The target is an M48B family peptidase from Pseudomonadota, possibly a single domain of the full protein: MAISSGLNAYKAATLSDADAKAIANQGCAEMDSGNQVASKSSKYGKRLAKIAKALGNNINGTPVNYKVYMTSDVNAWAMANGCVRVYSGLMDMMNDNEIEGVLGHELGHVALGHSLAEMKASYAIVAAHDAISATSGVASQLSRSQLGDIAEGAINAKYSRDKESEADDFSFDLLKKRVIC

The starting design is a 65-residue minibinder: MSIDIDDIENDDDIDDYLDSLDDEERQEEGRELYRKEFERVRREGGNERRVYRLLRYIVRPRPRR

Structure prediction before any mutation:
């Protein structure tokens, strides 16, 4: 469906940071419900627990949580609410220090506000397509299908080169030499 | 023809090179440059920031269709 860029910009501009984070909370829950989450006692869960210690549980006051999705796909992402997900396919191809580097990059997007802006943009596309009102308190009004669409849009976002470079620098500043050890 | 990462002075030149490639070639070349830079930095020291930059290119999968 073609959606006007002016309408998308308007809807993104009217969504508050708090509403965007509330949508991210529910979007991440919807993603979790659609995936097989590795147990904390599994090999992947134990690896991620060690990685999470190196990265921390808080970014600029936002609590961070980590889970592994059991899938052969190669991906990792973080949402504006601090929800960090890594796929077992990626964990199969990298050592733990390299995964720290990858997740540090994703956390950079959270810390620097990139993921919040992308959540607003993803919401705006779905809201315009489904004729959702541009109002405050909207997170409780979204269907599970809408939350899934918003989350997928945010996860698949493409950031500008400048934003990617900022996230690279964030990860380096966080981890220093750990990737090359 | 692969770029010689040892001759790069500006990290934006890495992005210029890799972004000029098709998605599949970008990932493959990114992996090759990552391995070369990783081993060089471990052996000789140097600019660890490039390792983090190149790591991004080996992780980003092709967009789903």

The site is mostly helical. It includes a largely nonpolar stretch of the target around Met94, Gly101 and Val102, and another formed by Phe172, Leu175, Val179 and Ile180. Charged target residues such as Glu98, Arg161, Asp168, Asp169 and Lys177 lie alongside them. The binder lays its third helix across this surface, with additional contacts from its first two helices and its loops.

All structures and changes in binding described here come from computation, not measurement. Each variant adds one mutation to the incumbent, meaning the best design so far, and is compared with it.

## Variant 1: Y52F

Predicted binding after Y52F is worse than the incumbent's. Tyr52, in the binder's third helix, packs against target Ser171, Phe172, Leu175 and Val179 and hydrogen bonds to the backbone of Lys176. Phenylalanine keeps much of that packing and reaches Gly101, but loses Val179 and the hydrogen bond. Binder Leu55 also lets go of target Met94. The missing hydroxyl probably helps hold the ring in place, and Tyr52 stays.

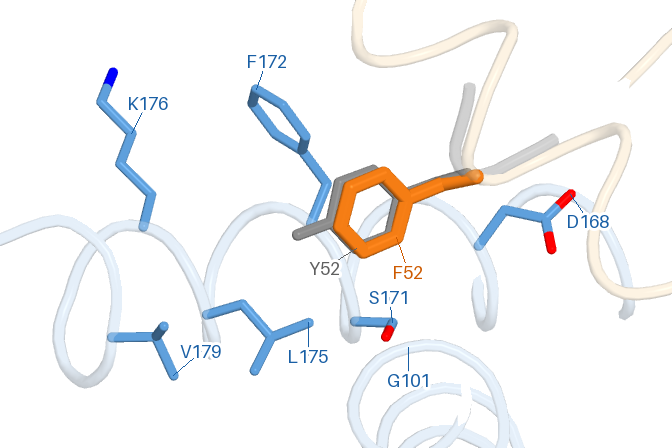
Y52F near target Ser171, Phe172, Leu175 and Lys176, with the old side chain gray, the new one orange and target residues blue. Here and below, any dashes link polar atoms that lie close in one sampled model; the text counts only contacts that most of the models share.

## Variant 2: F38V

The F38V variant is predicted to bind the target better. Both phenylalanine and valine pack against target Ile180 from the binder's second helix, so the contacts alone do not explain the gain. A compact aliphatic side chain may simply fit there more easily than a ring. F38V is carried forward in the new incumbent.

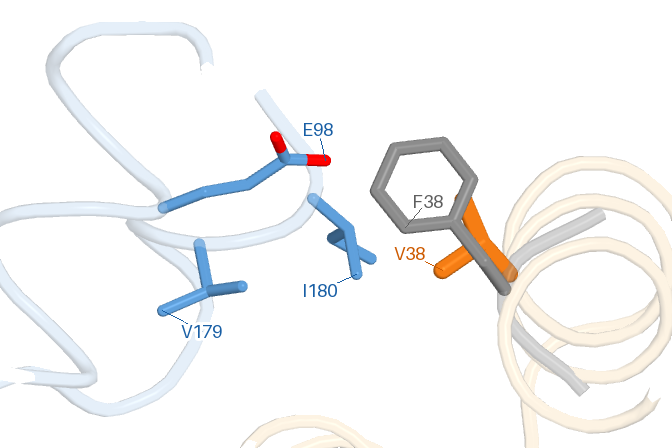
F38V with target Glu98, Val179 and Ile180.

## Variant 3: R60P

R60P leaves predicted binding about where it was. Arg60, in the loop after the binder's third helix, forms salt bridges with target Glu106 and Glu164 in the starting design but has no lasting contact in the incumbent. Proline packs against target Val74, while binder Arg62 gains a salt bridge to Glu106 and hydrogen bonds to the backbones of Ala76 and Ile155. Binder Arg56 loses target His105. The rearrangement brings no net benefit and is not kept.

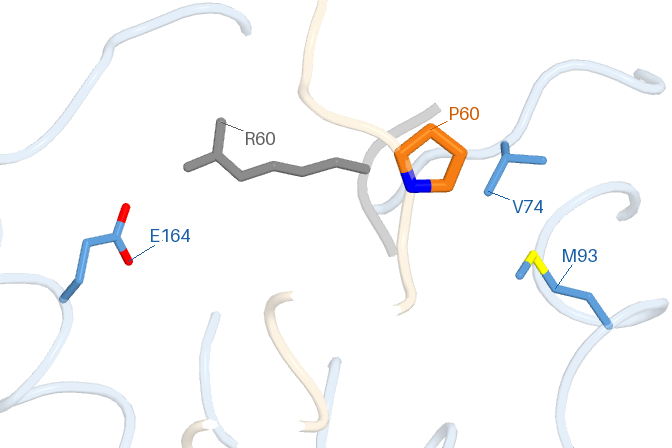
R60P with target Val74, Met93 and Glu164.

## Variant 4: R31L

R31L is expected to leave affinity essentially intact. From the binder's second helix, arginine only grazes target Met93, and leucine does the same, while binder Leu55 loses its contact with target Val102. Leucine is a natural partner for methionine, but it seems to sit too far away to profit. Arg31 remains.

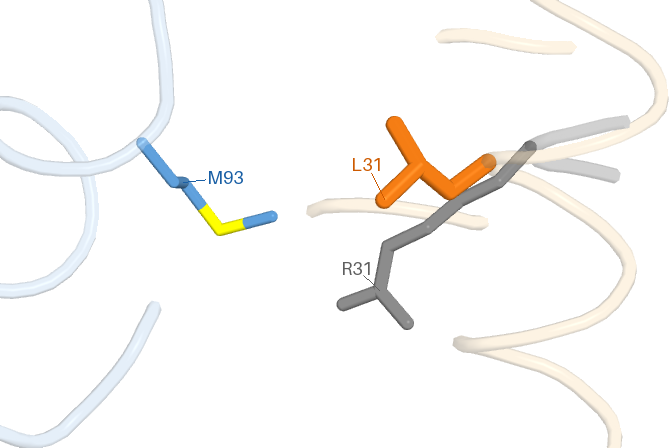
R31L beside target Met93.

## Variant 5: E48T

With E48T, computed binding is better than the incumbent's. Glu48, in the loop leading into the binder's third helix, packs against target Phe172 and Lys177 and forms a salt bridge with the lysine. Threonine gives up that charge pair and the Phe172 contact. It instead hydrogen bonds to the backbone of Lys176 and packs against Lys177, Val179 and Ile180.

Nearby, binder Asn47 picks up target Phe172, Val51 gains Val179 and Tyr52 gains Gly101, although Arg49 loses its salt bridge to Asp173. Threonine offers a hydroxyl and a methyl group on one short side chain, which plausibly suits a spot where exposed backbone adjoins nonpolar residues. E48T joins F38V in the incumbent.

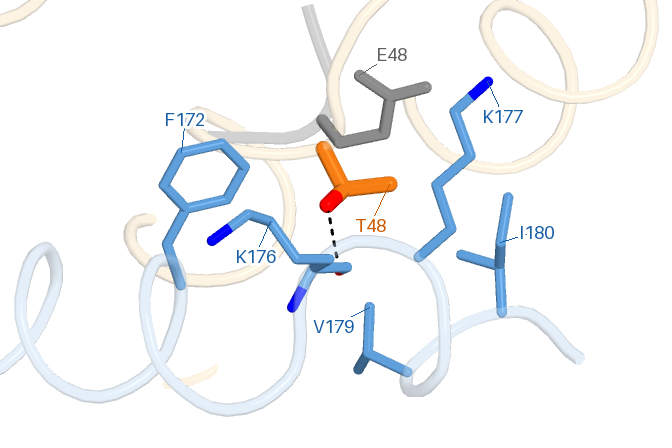
E48T among target Phe172, Lys176, Lys177, Val179 and Ile180.

## Variant 6: R60P with Thr48 present

On this incumbent, the R60P variant is predicted to bind far worse. Arg60 again has no lasting contact, and proline now merely brushes target Val74 and Asn75. The losses occur at the other end of the third helix, where binder Arg42, Asn47 and Thr48 lose target Ile180, Phe172 and Val179, respectively. Proline restricts the backbone, perhaps in a way that conflicts with the fit around Thr48. It is rejected, and shows that a mutation tolerated in one background can be costly in another.

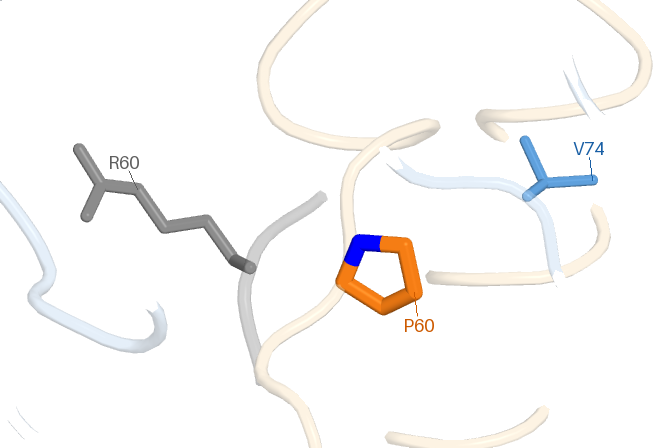
R60P near target Val74, with the old binder laid onto the new pose.

## Variant 7: Q27I

Q27I makes little difference to modelled binding. Neither glutamine nor isoleucine holds a contact with the target from this position in the binder's second helix, so the added nonpolar surface has no partner there. Binder Arg56 loses target His105 without evident cost. The incumbent is unchanged.

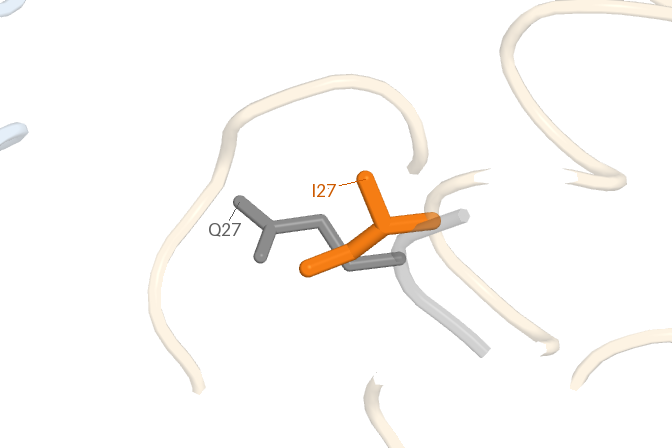
Q27I, with no target residue close enough to be drawn.

## Variant 8: Y52W

Y52W is expected to lower affinity sharply. In the incumbent, binder Tyr52 is surrounded by target Gly101, Ser171, Phe172, Leu175, Lys176 and Val179, and hydrogen bonds to the Lys176 backbone. With tryptophan the complex cannot be modelled confidently, so there are no reliable new contacts to compare. The larger ring system may not fit, and it lacks tyrosine's hydroxyl. Tyr52 is retained.

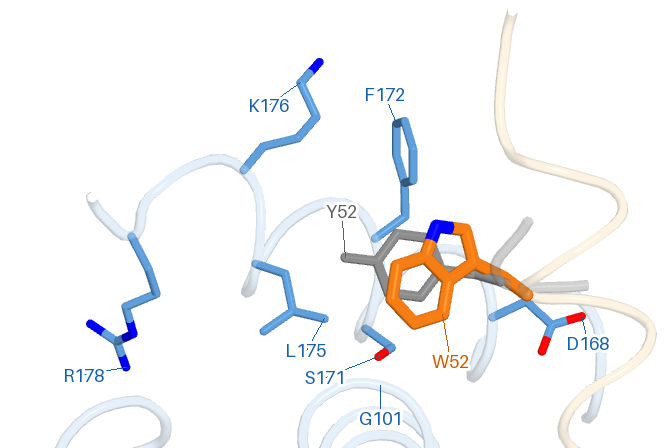
Y52W with target Gly101, Ser171, Phe172, Leu175 and Lys176.

## Variant 9: I58T

Predicted binding after I58T is on par with the incumbent's. Ile58, late in the binder's third helix, packs against target Met94, which the smaller, more polar threonine hardly reaches. That contact apparently contributes little. With nothing gained, Ile58 stays.

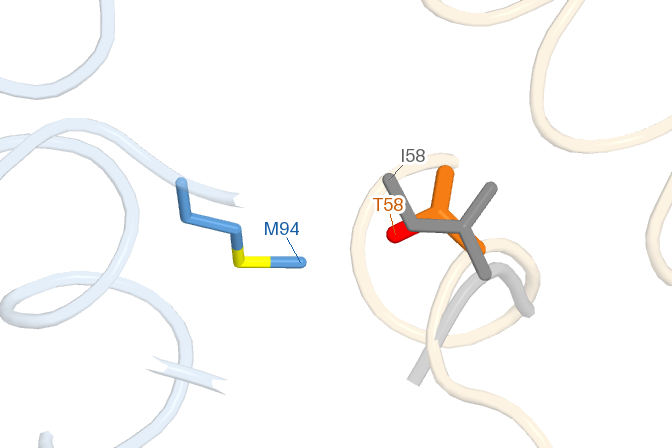
I58T beside target Met94.

## Variant 10: R56L

The R56L variant binds about the same in the predictions. Arg56, in the binder's third helix, packs against target His105, Glu164 and Asp168 and forms a salt bridge with Asp168. Leucine keeps only His105, but binder Leu55, Ile58 and Arg62 gain packing with target Glu98, Met93 and Glu164, respectively. These contacts may compensate, or the salt bridge may be worth little once the cost of stripping water from its charges is paid. The incumbent keeps Arg56.

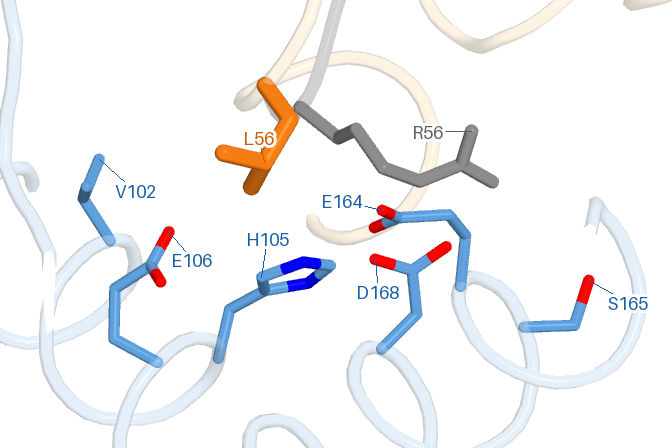
R56L with target His105, Glu164 and Asp168.

## Variant 11: Y34H

Y34H scarcely moves predicted binding. Tyr34, in the binder's second helix, packs against target Glu98 and hydrogen bonds to it, whereas histidine keeps only the packing. Binder Leu55 trades target Val102 for Glu98, and Tyr52 loses its packing against Lys176. This tyrosine's hydrogen bond thus seems dispensable, unlike the one Tyr52 makes. The mutation is not adopted.

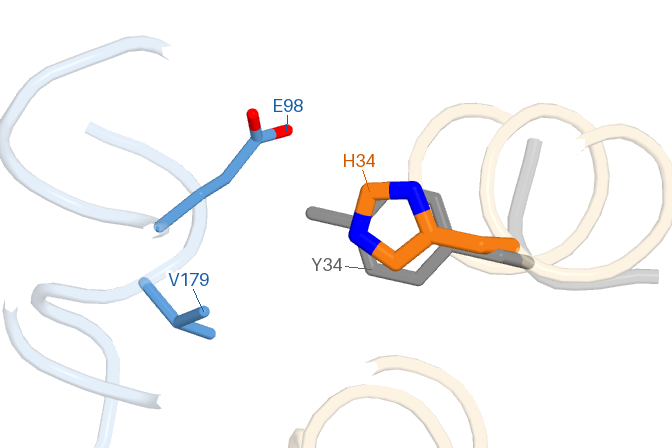
Y34H with target Glu98 and Val179.

## Variant 12: L55V

L55V is expected to weaken affinity greatly. Leu55, midway along the binder's third helix, packs against target Met94, Gly101 and Val102. Valine is shorter and makes only glancing contact with Met94 and Glu98. Binder Val41 also loses target Ile180, and Thr48 loses Val179. Because glycine has no side chain, Gly101 likely leaves a hollow that leucine can fill and valine cannot reach. Leu55 is kept.

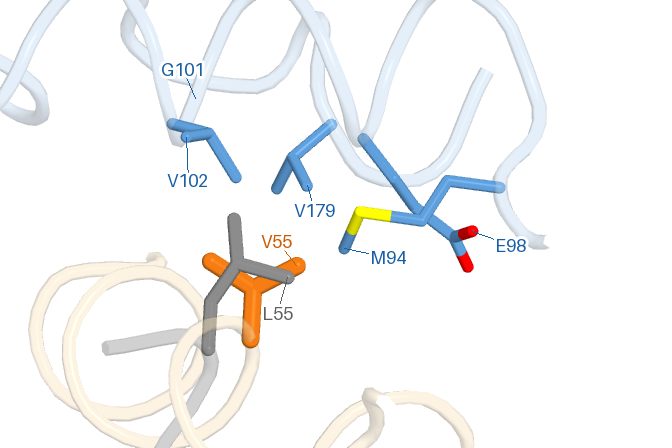
L55V facing target Met94, Glu98, Gly101 and Val102.

## Variant 13: P61N

After P61N, computed binding roughly matches the incumbent's. Pro61, in the binder's final loop, just skims target Val74 and Asn75, and asparagine makes no lasting contact. Binder Leu55 gains packing against target Glu98. Neither proline's rigidity nor its slight contact appears important here, and the incumbent stands.

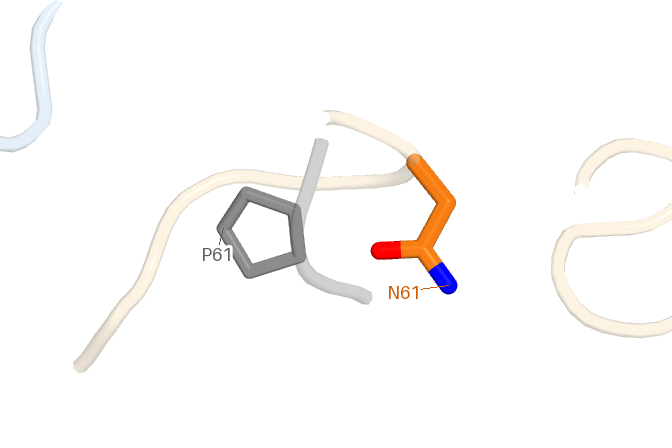
P61N, with the old binder laid onto the new pose and no target residue near enough to be drawn.

## Variant 14: V51F

The V51F variant is predicted to bind much worse. Val51, early in the binder's third helix, packs against target Val179 and Ile180, and phenylalanine keeps only Ile180. Binder Val38 and Arg42 both lose their packing against Ile180, and Arg42 loses its hydrogen bond to that residue's backbone. The bulky ring probably crowds out neighbours that share the same target residue. Val51 remains.

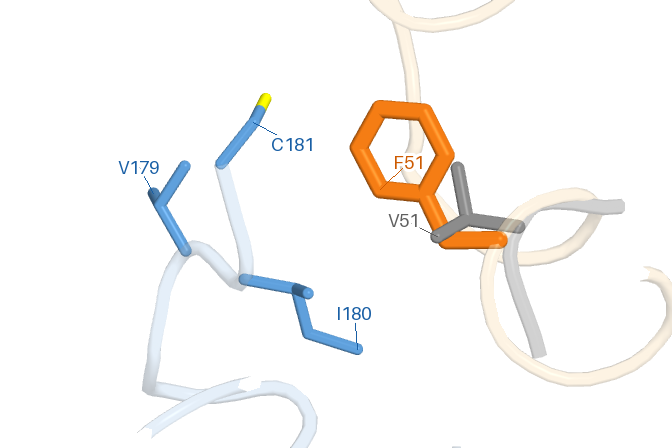
V51F with target Val179, Ile180 and Cys181.

## Variant 15: R60N

R60N has little effect on predicted binding. Binder Arg60 has no stable target contact to lose, and asparagine only brushes target Asn75, while binder Arg56 slips off His105. Since losing the charge is tolerated, proline's penalty in this same background more likely comes from its backbone constraint. Arg60 stays.

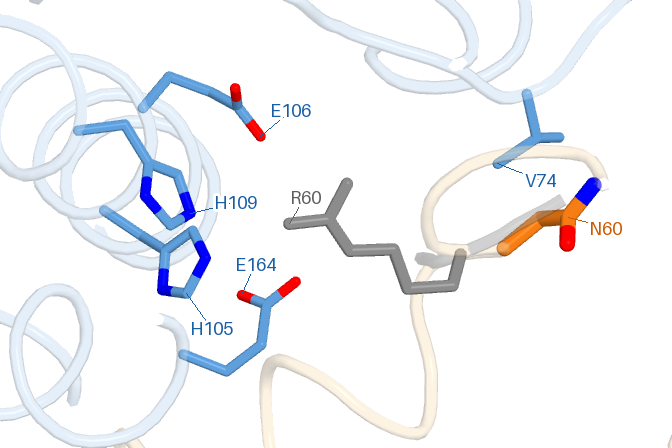
R60N with target Val74, His105, Glu106 and Glu164.

## Variant 16: V38I

V38I is expected to leave affinity largely unchanged. Isoleucine packs against target Ile180 just as binder Val38 does. There seems to be room for an extra carbon but no reward for it, consistent with this position preferring a branched aliphatic side chain to the original ring. Val38 is retained.

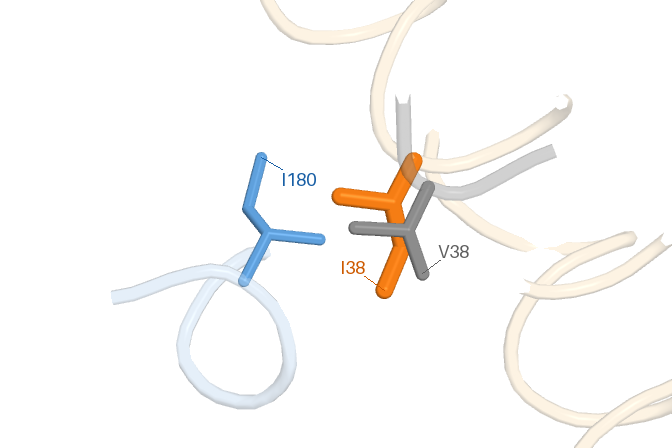
V38I beside target Ile180.

## Variant 17: L55F

Predicted binding after L55F is far worse than the incumbent's. The binder shifts on the target, and phenylalanine packs against Val74 in place of leucine's partners Met94, Gly101 and Val102. Binder Tyr34 moves from target Glu98 to Met94 and Arg42 gains a salt bridge to Glu98, but Val38 and Val41 both lose Ile180. Taken with L55V, this suggests a space too deep for valine and too tight for an aromatic ring. The incumbent keeps Leu55.

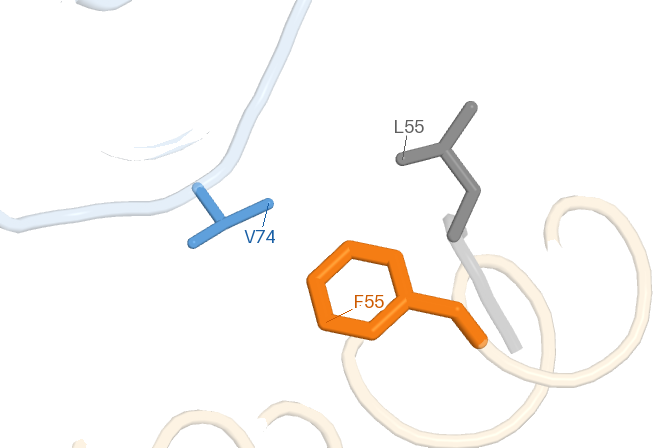
L55F near target Val74, with the old binder laid onto the new pose.

## Variant 18: Y52S

The Y52S variant binds far worse in the predictions. The binder changes position, and serine touches target His105 while losing all of tyrosine's partners, including the Lys176 backbone. Binder Leu55 loses target Met94 and Val102, and Arg56 loses His105. Serine has a hydroxyl but no ring to fill the site or extend its reach. Together, the variants at position 52 suggest that both features matter, and Tyr52 stays.

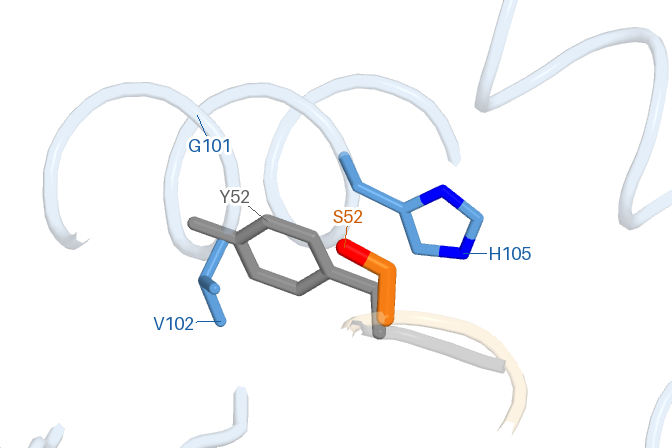
Y52S with target Gly101, Val102 and His105, the old binder laid onto the new pose.

## The final design

The best design overall carries F38V and E48T: MSIDIDDIENDDDIDDYLDSLDDEERQEEGRELYRKEVERVRREGGNTRRVYRLLRYIVRPRPRR

It is predicted to bind far better than the starting design, and its interface is modelled with confidence.

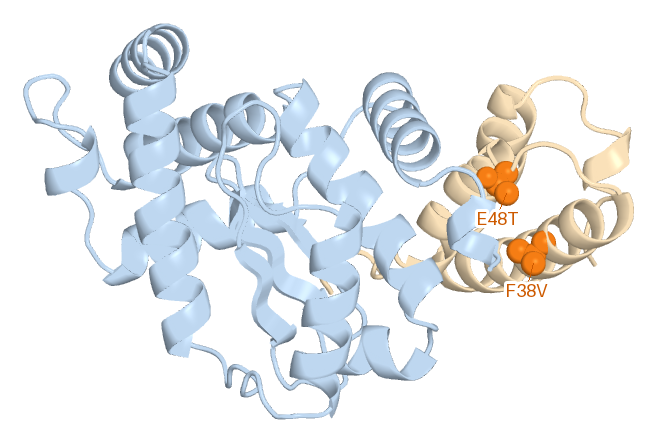
The whole final complex, with the target pale blue, the binder pale orange and side chains that differ from the start shown as orange spheres.

## What this target wants

The predictions favor a closely fitted core on the binder's third helix. Position 52 calls for tyrosine, with its ring against target Phe172 and Leu175 and a hydrogen bond to the Lys176 backbone. Position 55 calls for leucine, against target Met94, Gly101 and Val102. Around target Val179 and Ile180, compact side chains fare best: valine at binder position 51, valine or isoleucine at 38, and threonine at 48, where it also bonds to the Lys176 backbone.

Salt bridges flank this core, from binder Asp16 and Asp19 to target Arg161, from Arg49 to Asp169 and from Arg56 to Asp168. Only the last of these is tested directly, and it appears replaceable. Binder positions 27, 31, 34, 58 and 61 also tolerate the substitutions tried, without gain.

The changes to avoid, according to the predictions, are aromatic rings at binder positions 38, 51 and 55, a shorter side chain at 55, loss of tyrosine's size or hydroxyl at 52, and proline at 60 once Thr48 is in place.